# Designing a minibinder against RelE

A phenylalanine on a strand near the N terminus of RelE offered a broad aromatic surface at one side of the binding site. Beside the strand lay helices bearing a mixture of charged and hydrophobic side chains. RelE, here from Bacteroidota, is the mRNA-degrading toxin of the RelBE toxin-antitoxin system.

Target sequence: MSFEIFTIPPFDKQLKALSKMYSSIKRDYDELLTELETDPLIGVAIGNQCRKLRMKISSKNKGKSGGGRVIAYVAISKNSVYLLAIYDKSEKETVSEKEISALLKFIED

Starting 63-residue binder: MEVKHVLEYLDRAAEYAKKNGDAKEVLAFIRREYKKLAKEGADPEILRKIRRMFQDLLLDYPD

Backbone model:
């Protein structure tokens, strides 16, 4: 049983912005999606059924260890993962609970 | 609607968006169809193909 992966419009905007900054983003994202389909519980739990995941940014300078971050909401009962945010750790430290709450409103039928 | 017919329709819509430089409406349409098919329990491999169409349109073409 694999988990289905969904995105929301704010996430798509952030992903596209990153892809304009780093040439490797499409393949780095593909690798993350493959891992996530196998194990939706990777990363660190941050409350509200959300997890913070690491994504490498292969075209980024080797001296920068942070890479990218992804915020995911995991609905185990529905076998679903919603990708809420993606960002460069060097430009953004984390995502607040207030921001996460706003992003969760995009998960609607 | 049969899933193969949905894939053919989505592929044609993506090609239209690439040619006319207007991907936002097509991306929104693909997202809606993906959610619908996932809720209906479509084959995971087909869902993965649709997600790839979305990614390609989103990332490979200008806003």

Every structure and binding effect described here was computed, not measured. The binder met RelE through helices 2 and 3 and its C-terminal tail. Each round made substitutions in the current lead, initially the starting binder, and was compared with that lead.

## Round 1: R31W and L59N

Binder R31, on helix 2, formed a salt bridge with target D12, hydrogen-bonded to the T7 backbone and lay against I8 and P9. Binder L59, on helix 3, touched target L15 and K26. The variant scored far below the lead, and the model could not place it reliably. Tryptophan lacks arginine's charge and asparagine is a poor partner for leucine, so either substitution could have been responsible.

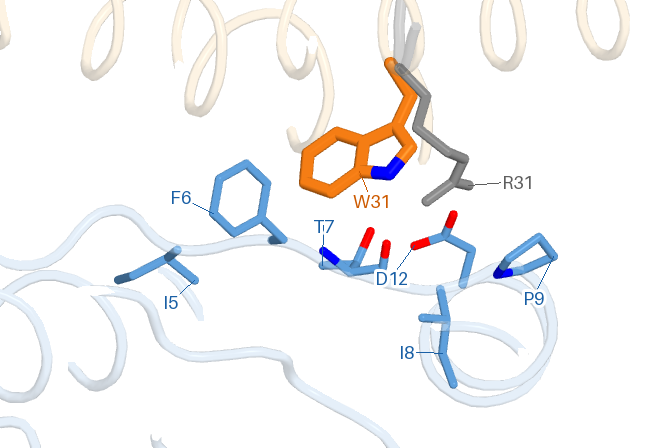
R31W overlaid on the earlier pose, with the old side chain gray, the new one orange and target residues, including T7, P9 and D12, blue. Here and below, any dashes link polar atoms that lie close in one sampled model; some don't hold up in repeat predictions, and the text doesn't count them.

## Round 2: R51E, F54V, Q55S and L58I

All four positions lay on helix 3. R51 paired with target E37, while Q55 touched target Y29 and hydrogen-bonded to D30. F54 and L58 rested against target D12, and the L58 backbone hydrogen-bonded to target K16. Binding was predicted to diminish sharply, and no dependable pose emerged. Glutamate probably repelled E37, while valine and serine offered less reach.

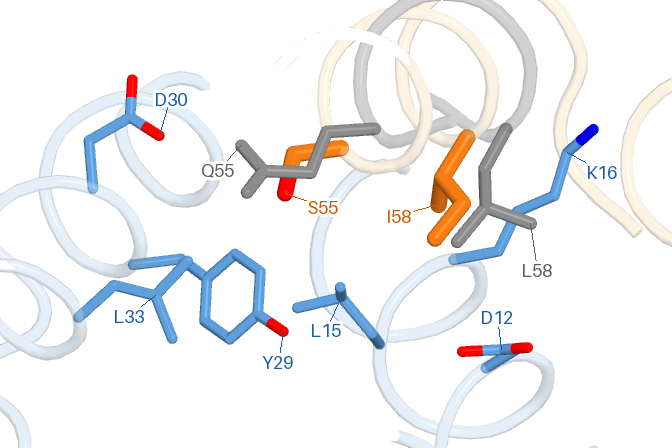
Q55S and L58I superimposed on the earlier pose, near target D12, K16, Y29 and D30.

## Round 3: K35E, R48K, R51Y and L59F

Binder K35 touched target F6 and hydrogen-bonded to the E108 backbone. Binder R48 and R51 both paired with target E37, and L59 met target L15 and K26. By the model, this variant was much less likely to bind. Its position was unresolved, but losing positive charge beside an acidic surface may have hurt.

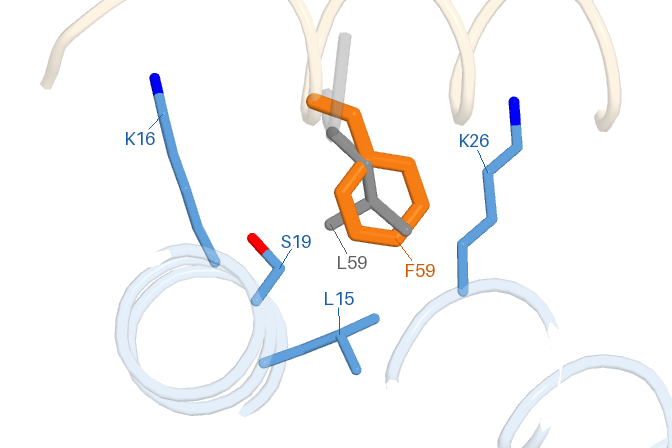
L59F beside target L15, K16, S19 and K26.

## Round 4: R48K and D56N

Binder R48 and D56 formed salt bridges with target E37 and K26, respectively. Predicted binding was essentially unchanged, and the lead was retained. K48 preserved the bridge to E37, and N56 hydrogen-bonded to K26. Both partners thus stayed engaged, which suggested that R48K was not the main problem in round 3.

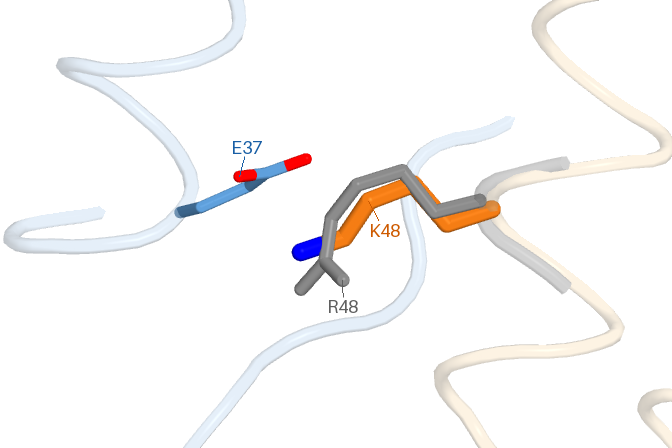
R48K with target E37.

## Round 5: A38V and L47F

Both residues faced the target strand, binder A38 against F6 and binder L47 against E4. The larger pair was expected to reduce affinity. V38 touched both E4 and F6, and F47 still met E4, but binder Y34 lost its packing against target I5. The new shapes may have shifted the binder's fit along the strand.

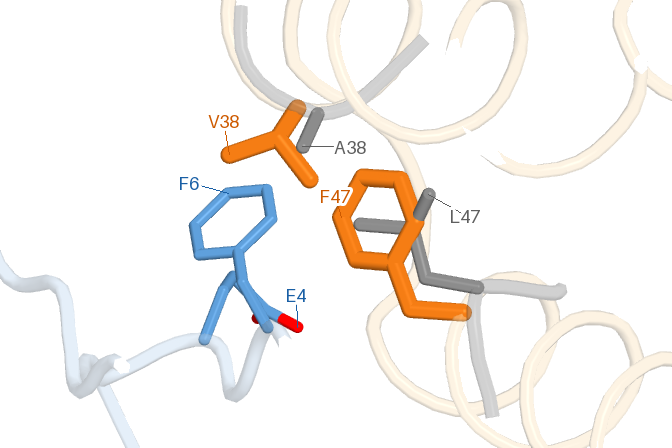
A38V and L47F next to target E4 and F6.

## Round 6: P44F, F54L, L59Q and P62G

Binder P44 grazed target S2 and E4, and binder P62 grazed target K16. F54 lay against target D12, and L59 against target L15 and K26. The score fell far below the lead's, with no trustworthy placement. Reduced hydrophobic packing at 54 and 59 was one possible cause, although replacing two prolines could also have altered the backbone.

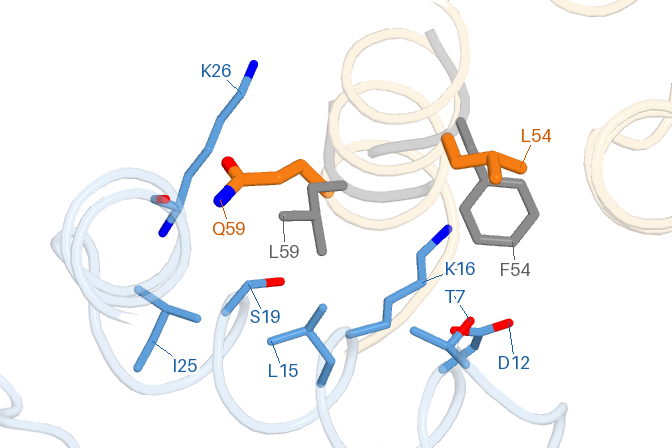
L59Q and F54L laid onto the earlier pose, near target D12, L15 and K26.

## Round 7: R31T, P44S, D60V and Y61E

Binder R31 engaged target T7, I8, P9 and D12, while P44 brushed target S2 and E4. Binder D60 paired with target K26, and the Y61 backbone hydrogen-bonded to target K16. The model judged binding far less likely and settled on no clear pose. Neither threonine nor valine can form a salt bridge, which may explain the loss.

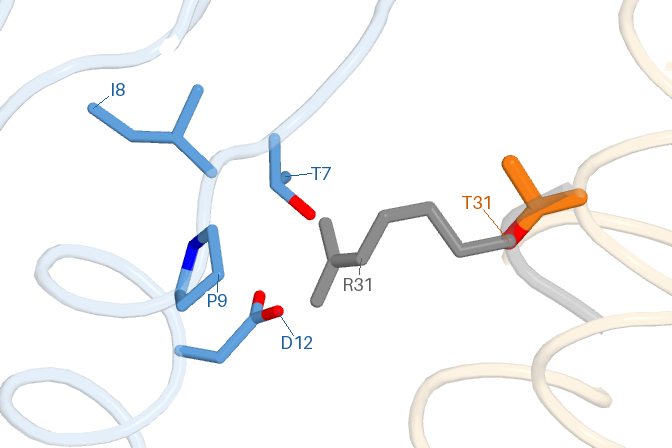
R31T beside target T7, I8, P9 and D12.

## Round 8: R31Q and R51Y

These binder arginines bridged to target D12 and E37, respectively. Replacing them was predicted to diminish binding severely, and the complex was again uncertain. Glutamine and tyrosine can donate hydrogen bonds, but apparently could not jointly stand in for the positive charges.

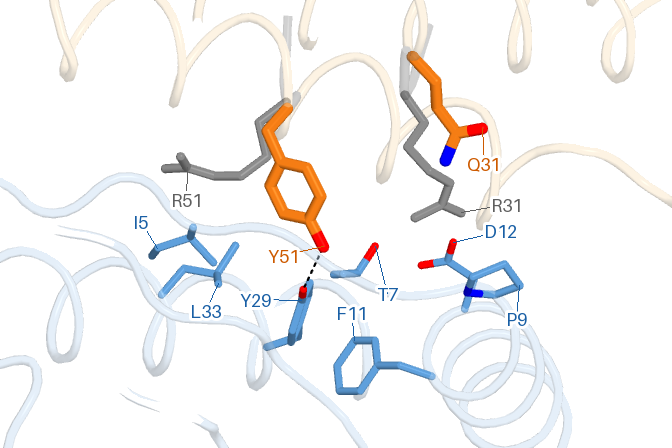
R51Y and R31Q among target residues including I5, T7, D12 and L33.

## Round 9: L47A and D60Q

Binder L47 rested on target E4, and binder D60 paired with target K26. This variant scored below the lead. A47 hardly reached E4, and Q60 made no lasting contact with RelE. Lost packing, lost charge pairing or both could account for the decline.

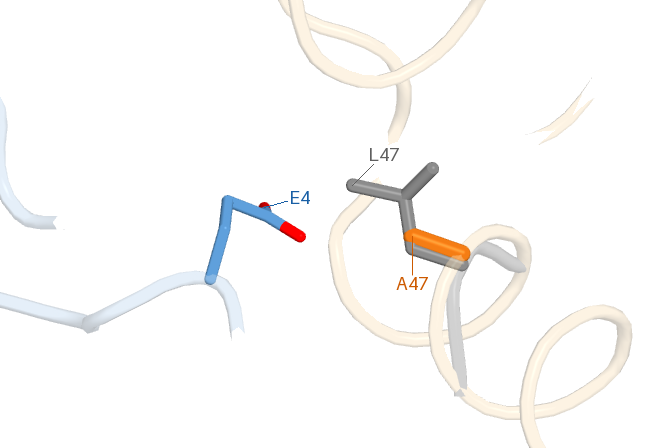
L47A with target E4.

## Round 10: R31D and L47R

Binder R31 held target D12 and its neighbours T7 to P9, while binder L47 lay against target E4. A large reduction in affinity was expected, and no reliable pose was found. Aspartate would bring like charges together at D12. Any attraction between R47 and E4 apparently did not compensate.

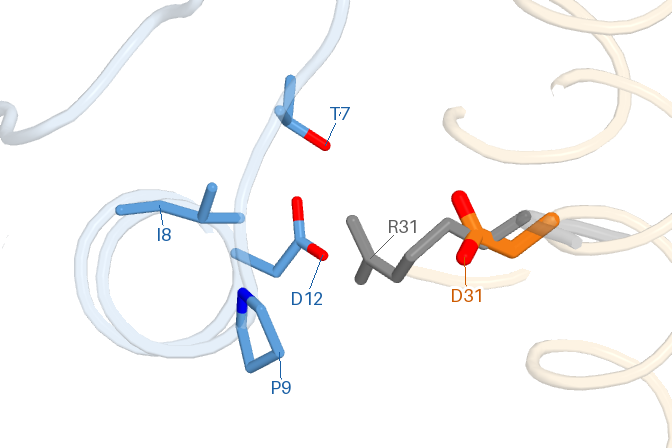
R31D near target T7, I8, P9 and D12.

## Round 11: Y34H and K35H

Binder Y34 hydrogen-bonded to target E4 and the I5 backbone, and lay against I5 and F6. Binder K35 touched target F6 and bonded to the E108 backbone. The pair was predicted to boost binding and became the current lead.

H34 kept the hydrogen bond to E4 and nestled against E4 and F6, while H35 also touched F6. The backbone bonds disappeared, but binder R51 gained a salt bridge to target E4. Histidine's compact, polar ring may suit a surface where an acid adjoins an aromatic residue, though neither substitution was tested alone.

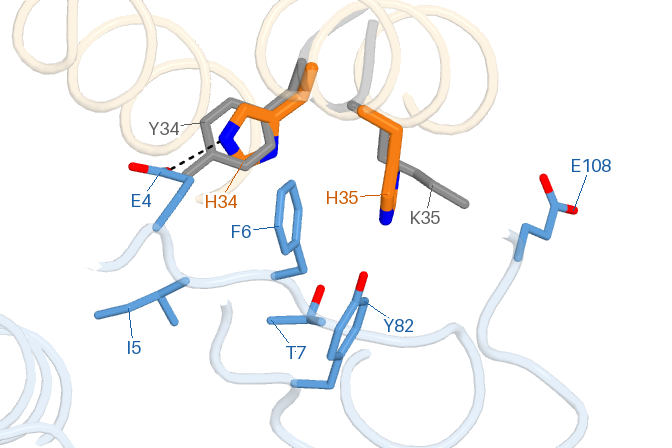
Y34H and K35H with target residues including E4, I5, F6 and E108.

## Round 12: P44A and L47Y

Binder P44 only brushed target S2, and binder L47 met target E4. The variant scored well below the new lead, by a wide margin. A44 and Y47 made similar contacts, and binder R51 now touched target L33. However, binder H34 lost its hold on target E4, and binder R31 no longer met target I8. As in round 5, a ring at 47 accompanied lost contacts at 34, which suggested crowding.

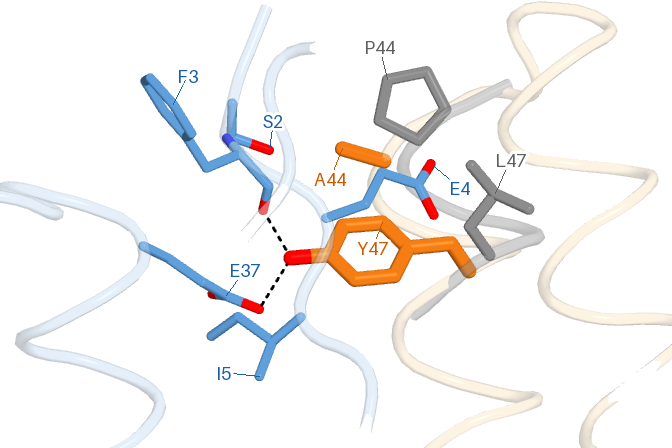
L47Y and P44A near target S2, E4, I5 and E37.

## Round 13: R31Y and R51N

Binder R31 still engaged target T7 to P9 and D12, while R51 bridged target E4 and E37 and lay against I5. By the model, binding became far less likely. Y31 merely skimmed T7, I8 and P9, and N51 hydrogen-bonded to the I5 backbone. Both positions had lost their salt bridges, the likeliest explanation.

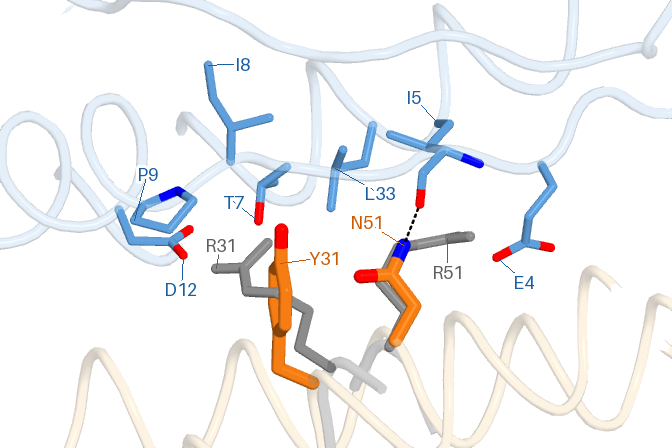
R31Y and R51N among target residues including E4, I5, T7 and D12.

## Round 14: A38H and P62K

Binder A38 touched target F6, and P62 made glancing contact with target K16. These substitutions were expected to enhance affinity and were carried forward.

H38 covered both E4 and F6, while K62 had no stable partner. Elsewhere, binder K39 bonded to the target D109 backbone, and binder L59 and Y61 gained contacts with target K16. Because valine at 38 had also reached E4 and F6 in a poorer variant, coverage alone seemed an incomplete explanation. Histidine's polarity or a rearranged tail may have helped.

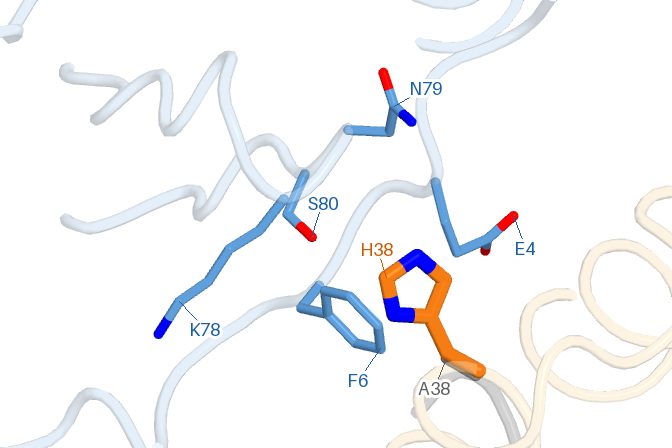
A38H beside target E4, F6, K78, N79 and S80.

## Round 15: V3P, D22G, D56N and L57V

Of these binder residues, only D56 steadily contacted RelE, through a salt bridge to target K26. The variant scored above the lead and replaced it.

N56 hydrogen-bonded to K26, and the other three stayed off the interface. Binder K39 lost its bond to target D109, and the backbones of binder L59 and Y61 lost theirs to target K16. These changes did not explain the gain. Since D56N had been part of a neutral pair in round 4, an effect on the binder's own fold was plausible.

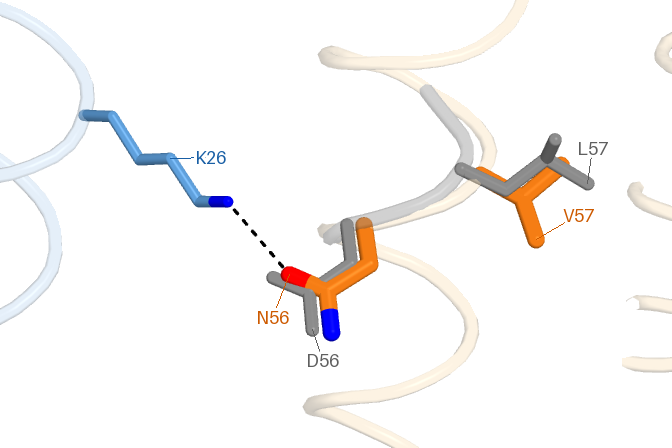
D56N and L57V, with target K26.

## Round 16: H38S and K39T

In the current lead, binder H38 lay against target E4, F6 and N79, hydrogen-bonding to S80 and the backbones of K78 and N79. Binder K39 just brushed target D109. The substitutions were predicted to diminish binding. S38 retained only the F6 contact, and T39 made no persistent contact. Serine was probably too short to reach histidine's polar partners.

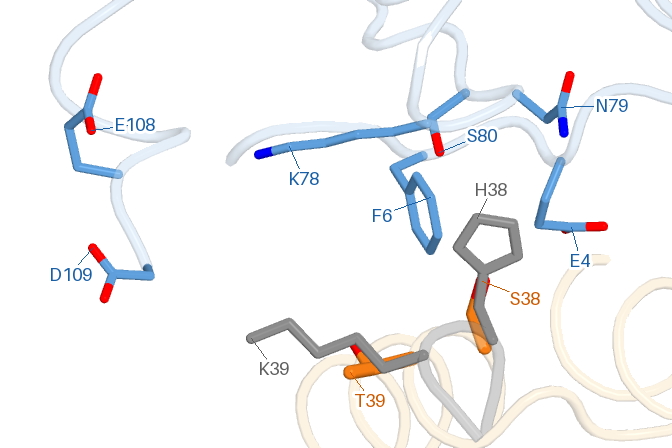
H38S and K39T near target F6, K78, N79, S80 and D109.

## Round 17: L47I and L59H

Binder L47 rested against target E4, and L59 against target L15 and K26. Expected affinity dropped steeply, and the model found no convincing pose. Histidine may have suited the hydrophobic patch poorly, or isoleucine's branching may have disturbed the fit near E4.

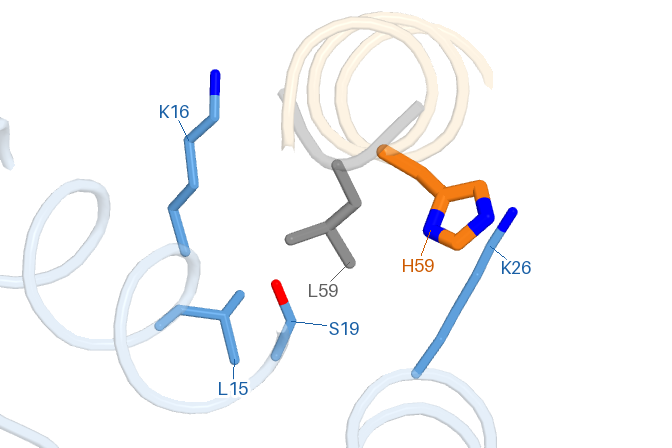
L59H overlaid on the earlier pose, beside target L15, K16, S19 and K26.

## The final design

The round 15 variant was the best overall. It scored far above the start, had a confidently predicted interface and carried V3P, D22G, Y34H, K35H, A38H, D56N, L57V and P62K.

Final sequence: MEPKHVLEYLDRAAEYAKKNGGAKEVLAFIRREHHKLHKEGADPEILRKIRRMFQNVLLDYKD

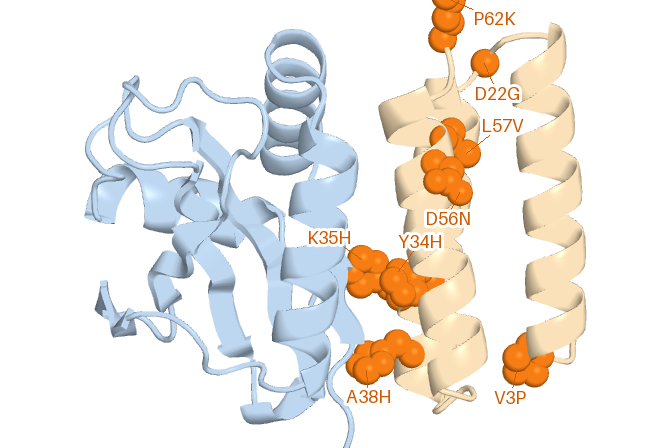
The final complex, with RelE pale blue, the binder pale orange and side chains that differ from the start as orange spheres.

## What RelE wants from a binder

The predictions favored long, positive side chains at binder positions 31 and 51, with R31 facing target D12 and R51 spanning target E4 and E37. Around target E4 and F6, they favored histidines at binder 34, 35 and 38, the last also reaching target K78 to S80.

Leucine was preferred at binder 47, against target E4, and at 59, against target L15 and K26. The best design also kept F54 and L58 against target D12, R52 and Q55 at target D30, D60 at target K26, and D63 at target K16. Binder position 56 accepted either aspartate or asparagine.

The predictions argued against neutral or acidic replacements for R31 and R51, against rings or other reshaping at 47, and against polar or aromatic residues at 59. They also disfavored shrinking H38 or removing the charge at 60. Because substitutions always came in groups, these preferences remained inferences, strongest where several variants agreed.